User: The target is a T9SS type A sorting domain-containing protein from Arachidicoccus ginsenosidivorans: MIQLKAISSIFSIKAYPNPAHDFVNLHLNGVSSPKGKVFIIDLSGKVIKTQVITATDTKIDMAGLATGVYLLKYADGVHDARFRIIKK

The starting binder is a nanobody: QVQLQESGGGLVQAGGSLRLSCAASGNTSGIYLMGWYRQAPGKERELVASILSDGDTIYADSVKGRFTISRDNAKNTVYLQMNSLKPEDTAVYYCAADSTEGFEEYVSTGPNYDYWGQGTQVTVSS

Where do they meet?

Expert: Mainly along the target's strands, where hydrophobic Phe39, Ile41 and Leu71 lie near positively charged Lys73 and Arg82. The binder's CDR1 and CDR2 loops cover the hydrophobic patch, while CDR3 pairs with the backbone of target Asp80 and Arg82. Numbering runs sequentially along each chain, not by an antibody scheme. All structures and outcomes here are computed, not measured.

User: What do D98Q, T100D and Y113D do?

Expert: This variant is predicted to bind far worse, with no reliable placement. In CDR3, Asp98 originally forms salt bridges with target Lys73 and Arg82, and Thr100 rests on target Leu43 and Leu71. Removing a paired charge and adding one beside leucines could both hurt. The start remains the template, the best design so far.

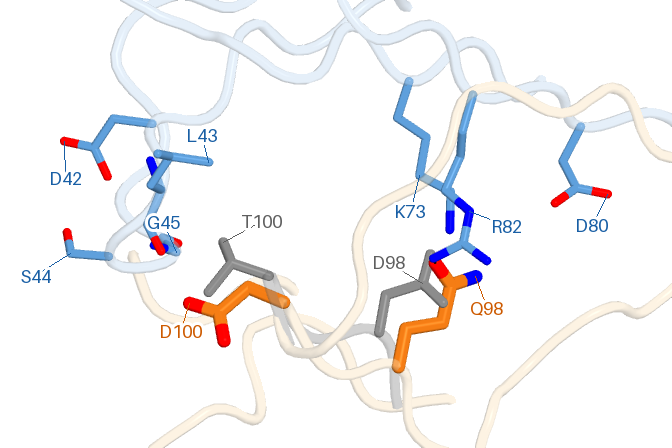
T100D and D98Q near target Leu43, Lys73 and Arg82, with old side chains gray, new ones orange and target residues blue. The close-ups each come from a single predicted structure, whose polar contacts are dashed; the description keeps to bonds found in a majority of the models.

User: And I31L with T109S?

Expert: The variant scores level with the template, which stays. Position 31 in CDR1 hardly engages either way, while Ser109 in CDR3 only grazes target His79, suggesting threonine's packing there is dispensable.

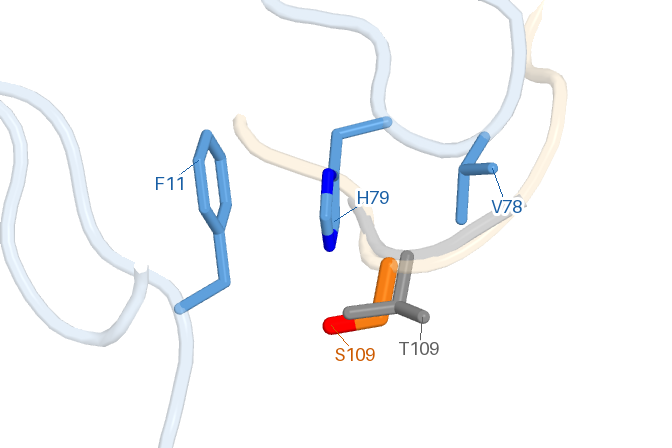
T109S beside target Phe11, Val78 and His79.

User: What about L52M?

Expert: Predicted binding is about the same, so the template stays. In CDR2, the longer methionine keeps target Phe39 and Val47 and also reaches Ile41, without evident benefit.

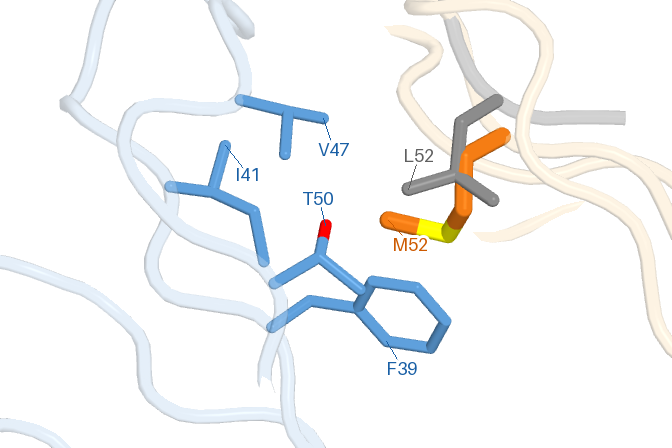
L52M among target Phe39, Ile41 and Val47.

User: And L33Q?

Expert: It ties in silico and is not kept. Leucine in CDR1 merely brushes target Lys73, whereas glutamine's amide hydrogen-bonds to it. Binder Asp56 also gains a salt bridge to target Lys37.

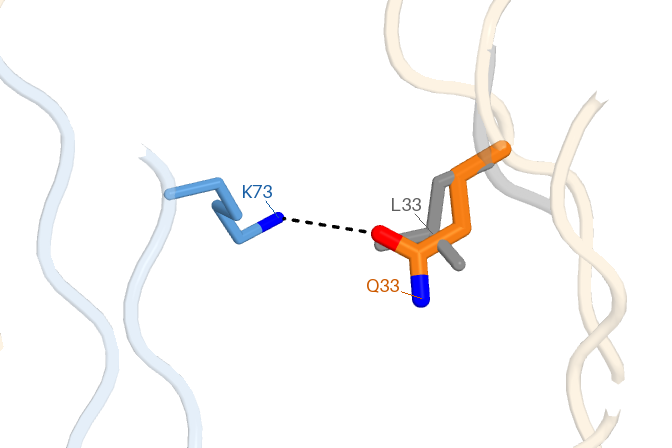
L33Q beside target Lys73.

User: What if L33Q, L52M and T109S are combined?

Expert: The combination is a better predicted binder and becomes the template. Gln33 bonds to target Lys73, Met52 reaches target Ile41, and Ser109 eases off target His79. Binder Asp56 also settles against target Lys37 and Phe39. Small gains may add up, since none of these replacements helps in the earlier variants.

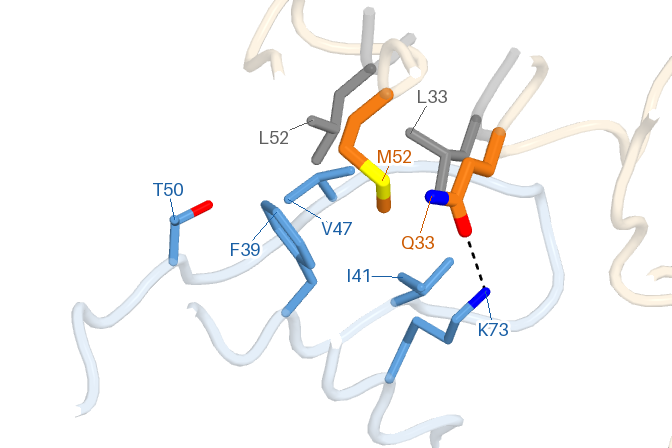
L52M and L33Q with target Phe39, Ile41, Val47 and Lys73.

User: How does Y113F fare?

Expert: It scores about the same and is not adopted. Either CDR3 ring only skims target Lys73 and Asp80, so the hydroxyl seems unimportant.

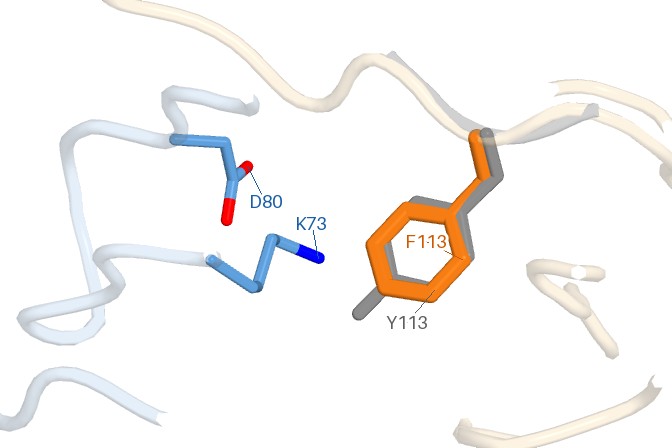
Y113F near target Lys73 and Asp80.

User: And G30T with D56M?

Expert: The modelled interaction holds steady, as does the template. Thr30 in CDR1 adds packing on target Ser44. Met56 gives up the salt bridge to target Lys37 but lies against Phe39 and Thr50, possibly an even trade.

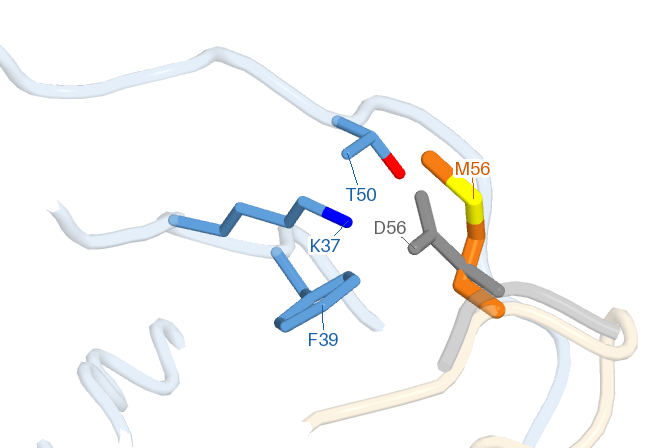
D56M with target Lys37, Phe39 and Thr50.

User: What about Y32L with D98S?

Expert: The pair underperforms badly in silico, yields no dependable pose, and is dropped. It removes CDR1's Tyr32, which covers target Ile41, Gly45 and Leu71 and bonds to Arg82, along with Asp98's two salt bridges. Either loss could be responsible.

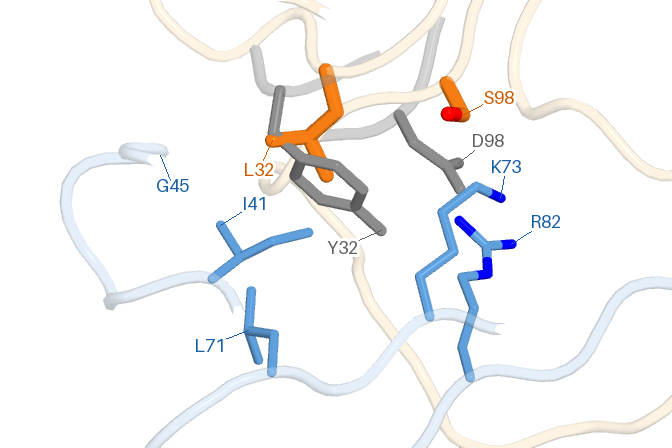
Y32L and D98S near target Ile41, Leu71, Lys73 and Arg82.

User: And Q33L, M52L and E101D?

Expert: This variant matches the template in silico and does not replace it. The reversions surrender the bond to target Lys73 and packing on Ile41, while CDR3 position 101 has no lasting contact either way. Binder Phe103 gains target Leu43 and Val69, perhaps compensating.

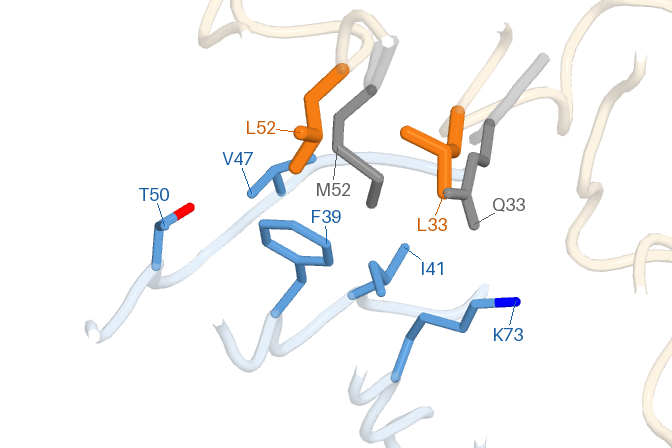
M52L and Q33L with target Phe39, Ile41 and Lys73.

User: What do S53Y, S109M and G110Y do?

Expert: The modelled interaction gets much weaker, so none is kept. Tyr53 in CDR2 loses serine's hydrogen bond to the backbone of target Gly45. In CDR3, Met109 meets target His79, but Tyr110, like glycine, only grazes the target. Extra bulk may disturb either loop.

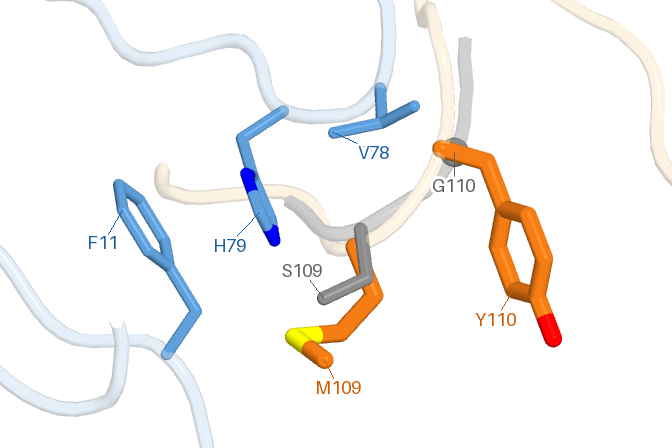
S109M and G110Y near target Phe11, Val78 and His79.

User: And Q33A, T57Y and D114Y?

Expert: They make a far poorer predicted binder with no trustworthy placement, and are discarded. In the template, Gln33 bonds to target Lys73, Thr57's backbone to target Lys37, and CDR3's Asp114 pairs with target Arg82. Since position 33 tolerates leucine, the lost charge or added bulk seems the likelier cause.

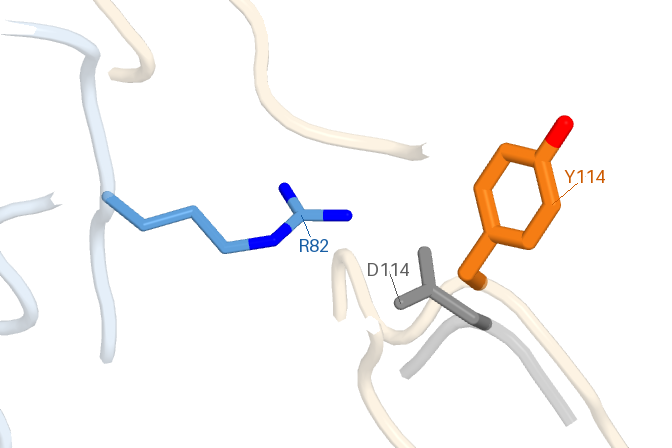
D114Y beside target Arg82.

User: How about T57Q with Y106M?

Expert: That variant scores below the template, which stays. Tyr106 in CDR3 bonds to target Lys73 and spreads over Asp80, Ala81 and Arg82. Methionine, lacking ring and hydroxyl, retains only the packing and backbone bond with target Arg82. Gln57 also loses the backbone bond to target Lys37, so blame cannot be assigned.

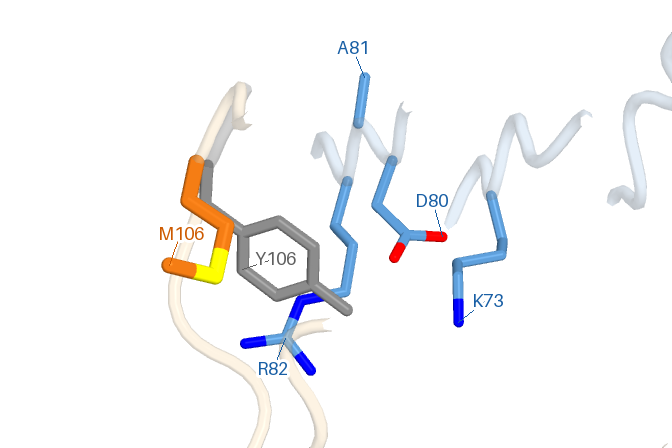
Y106M with target Lys73, Asp80, Ala81 and Arg82.

User: And E104Y with V107Y?

Expert: The pair is predicted to bind worse and is left behind. In CDR3, Tyr104 loses a backbone bond to target Arg82. Val107 nestles against target Phe11, Ala81 and Phe83, whereas tyrosine makes only glancing contacts, perhaps because it is too large.

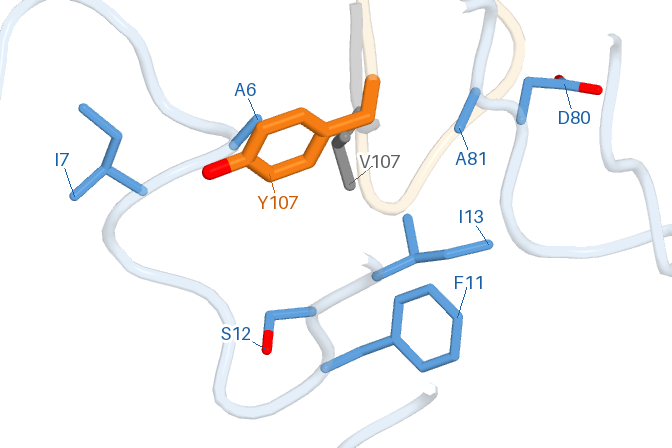
V107Y near target Phe11, Ile13 and Ala81.

User: What about M52V with E105I?

Expert: This scores far below the template and is rejected. The shorter Val52 keeps target Phe39 but loses Ile41 and Val47. Ile105 in CDR3 loses glutamate's packing on target Arg82 and Phe83, and its nonpolar side chain cannot bond to the backbone of target Arg84.

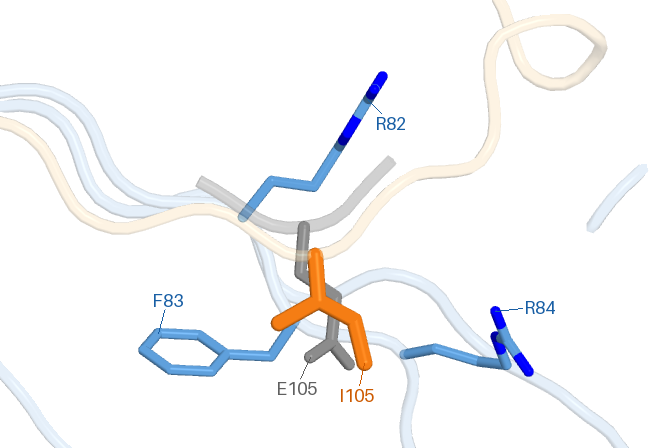
E105I beside target Arg82, Phe83 and Arg84.

User: And Y32F, D54H and I58V?

Expert: Predicted binding is much worse, so the template stands. Phe32 preserves the ring's packing but lacks the hydroxyl that bonds to target Arg82. In CDR2, His54 adds target Phe39 and Thr50, while the smaller Val58 leaves target Phe39 and Ala75. Binder Tyr106 also loses target Lys73. The losses apparently outweigh the gains.

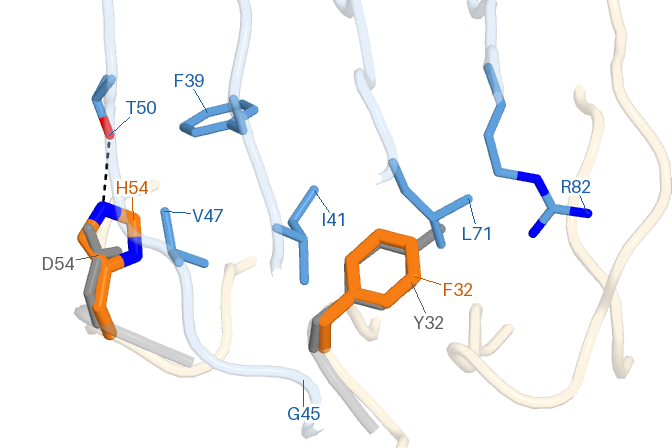
Y32F and D54H with target Phe39, Thr50, Leu71 and Arg82.

User: What about I31L with D98E?

Expert: This variant outperforms the template in silico and takes its place. Leu31, like isoleucine, only brushes target Gly45, and Glu98 keeps the salt bridges to target Lys73 and Arg82. Glutamate's extra reach may improve their geometry, though no variant isolates it.

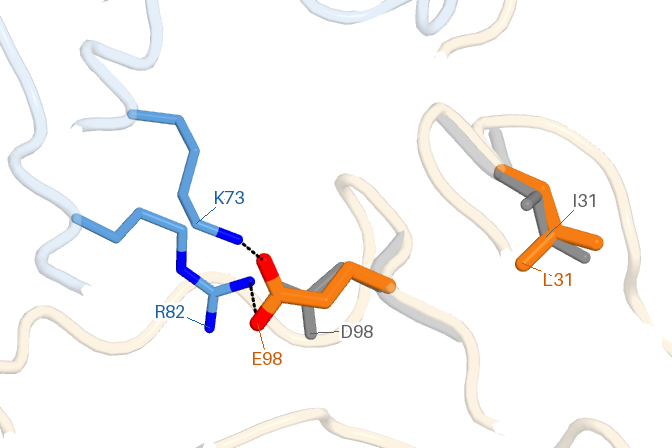
D98E and I31L with target Lys73 and Arg82.

User: And P111G?

Expert: The modelled interaction gets stronger, making this the template. Proline in CDR3 scarcely meets target Asp80, glycine has no steady contact, and binder Val107 loses target Phe83. The contacts do not explain the gain, though a freer backbone might.

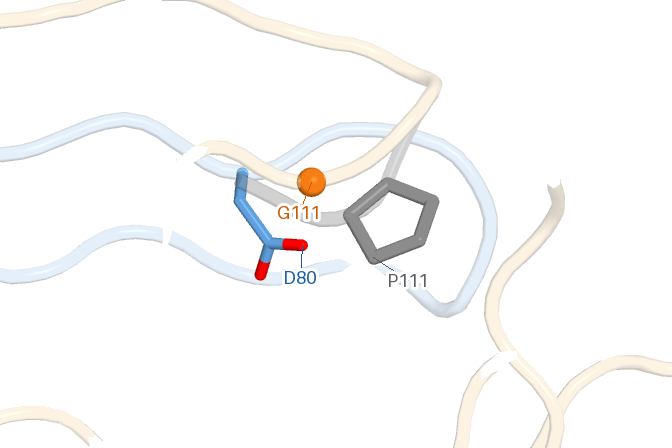
P111G near target Asp80.

User: How does D54E fare?

Expert: It scores about level and is not kept. The longer acid stays on target Val47 and adds a hydrogen bond to target Thr50, with no apparent benefit.

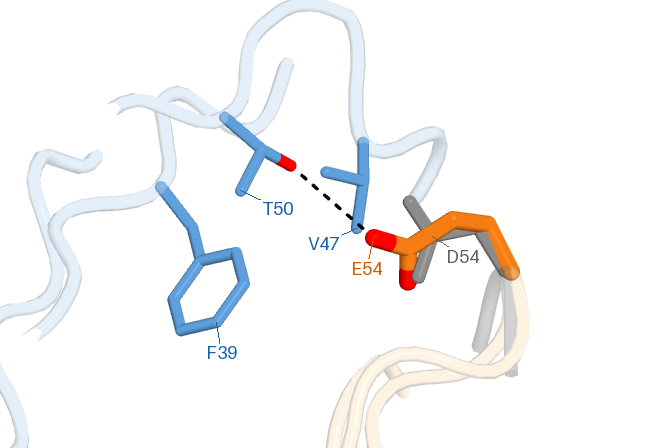
D54E with target Phe39, Val47 and Thr50.

User: Which design is best overall, and what does this target want?

Expert: The best carries I31L, L33Q, L52M, D98E, T109S and P111G. It has a confidently modelled interface and is predicted to bind far better than the start.

Its sequence is: QVQLQESGGGLVQAGGSLRLSCAASGNTSGLYQMGWYRQAPGKERELVASIMSDGDTIYADSVKGRFTISRDNAKNTVYLQMNSLKPEDTAVYYCAAESTEGFEEYVSSGGNYDYWGQGTQVTVSS

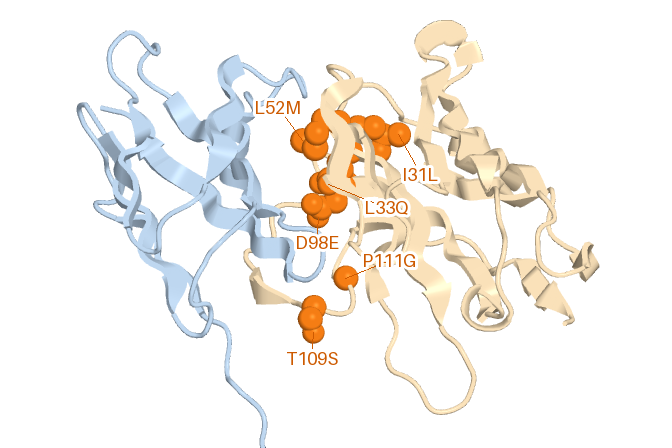
The final complex, with the target pale blue, the binder pale orange and side chains differing from the start as orange spheres.

The predictions favor acids at binder positions 98 and 114, facing the target's Lys73 and Arg82 patch, with Tyr32 and Tyr106 supplying both ring packing and hydrogen bonds. Around target Phe39, they favor hydrophobic side chains with reach: methionine or leucine at binder position 52 and isoleucine at 58. They also favor keeping the binder's compact Val107, its CDR3 backbone pairing, and the polar Ser53, Thr100 and Glu105 that bond to the target's backbone, with glycine preferred over proline at 111.

They disfavor variants that remove those acids or tyrosines, shorten binder positions 52 or 58, or put bulky rings at 53, 107 or 110. These warnings come from combined replacements, so each position's share remains an inference.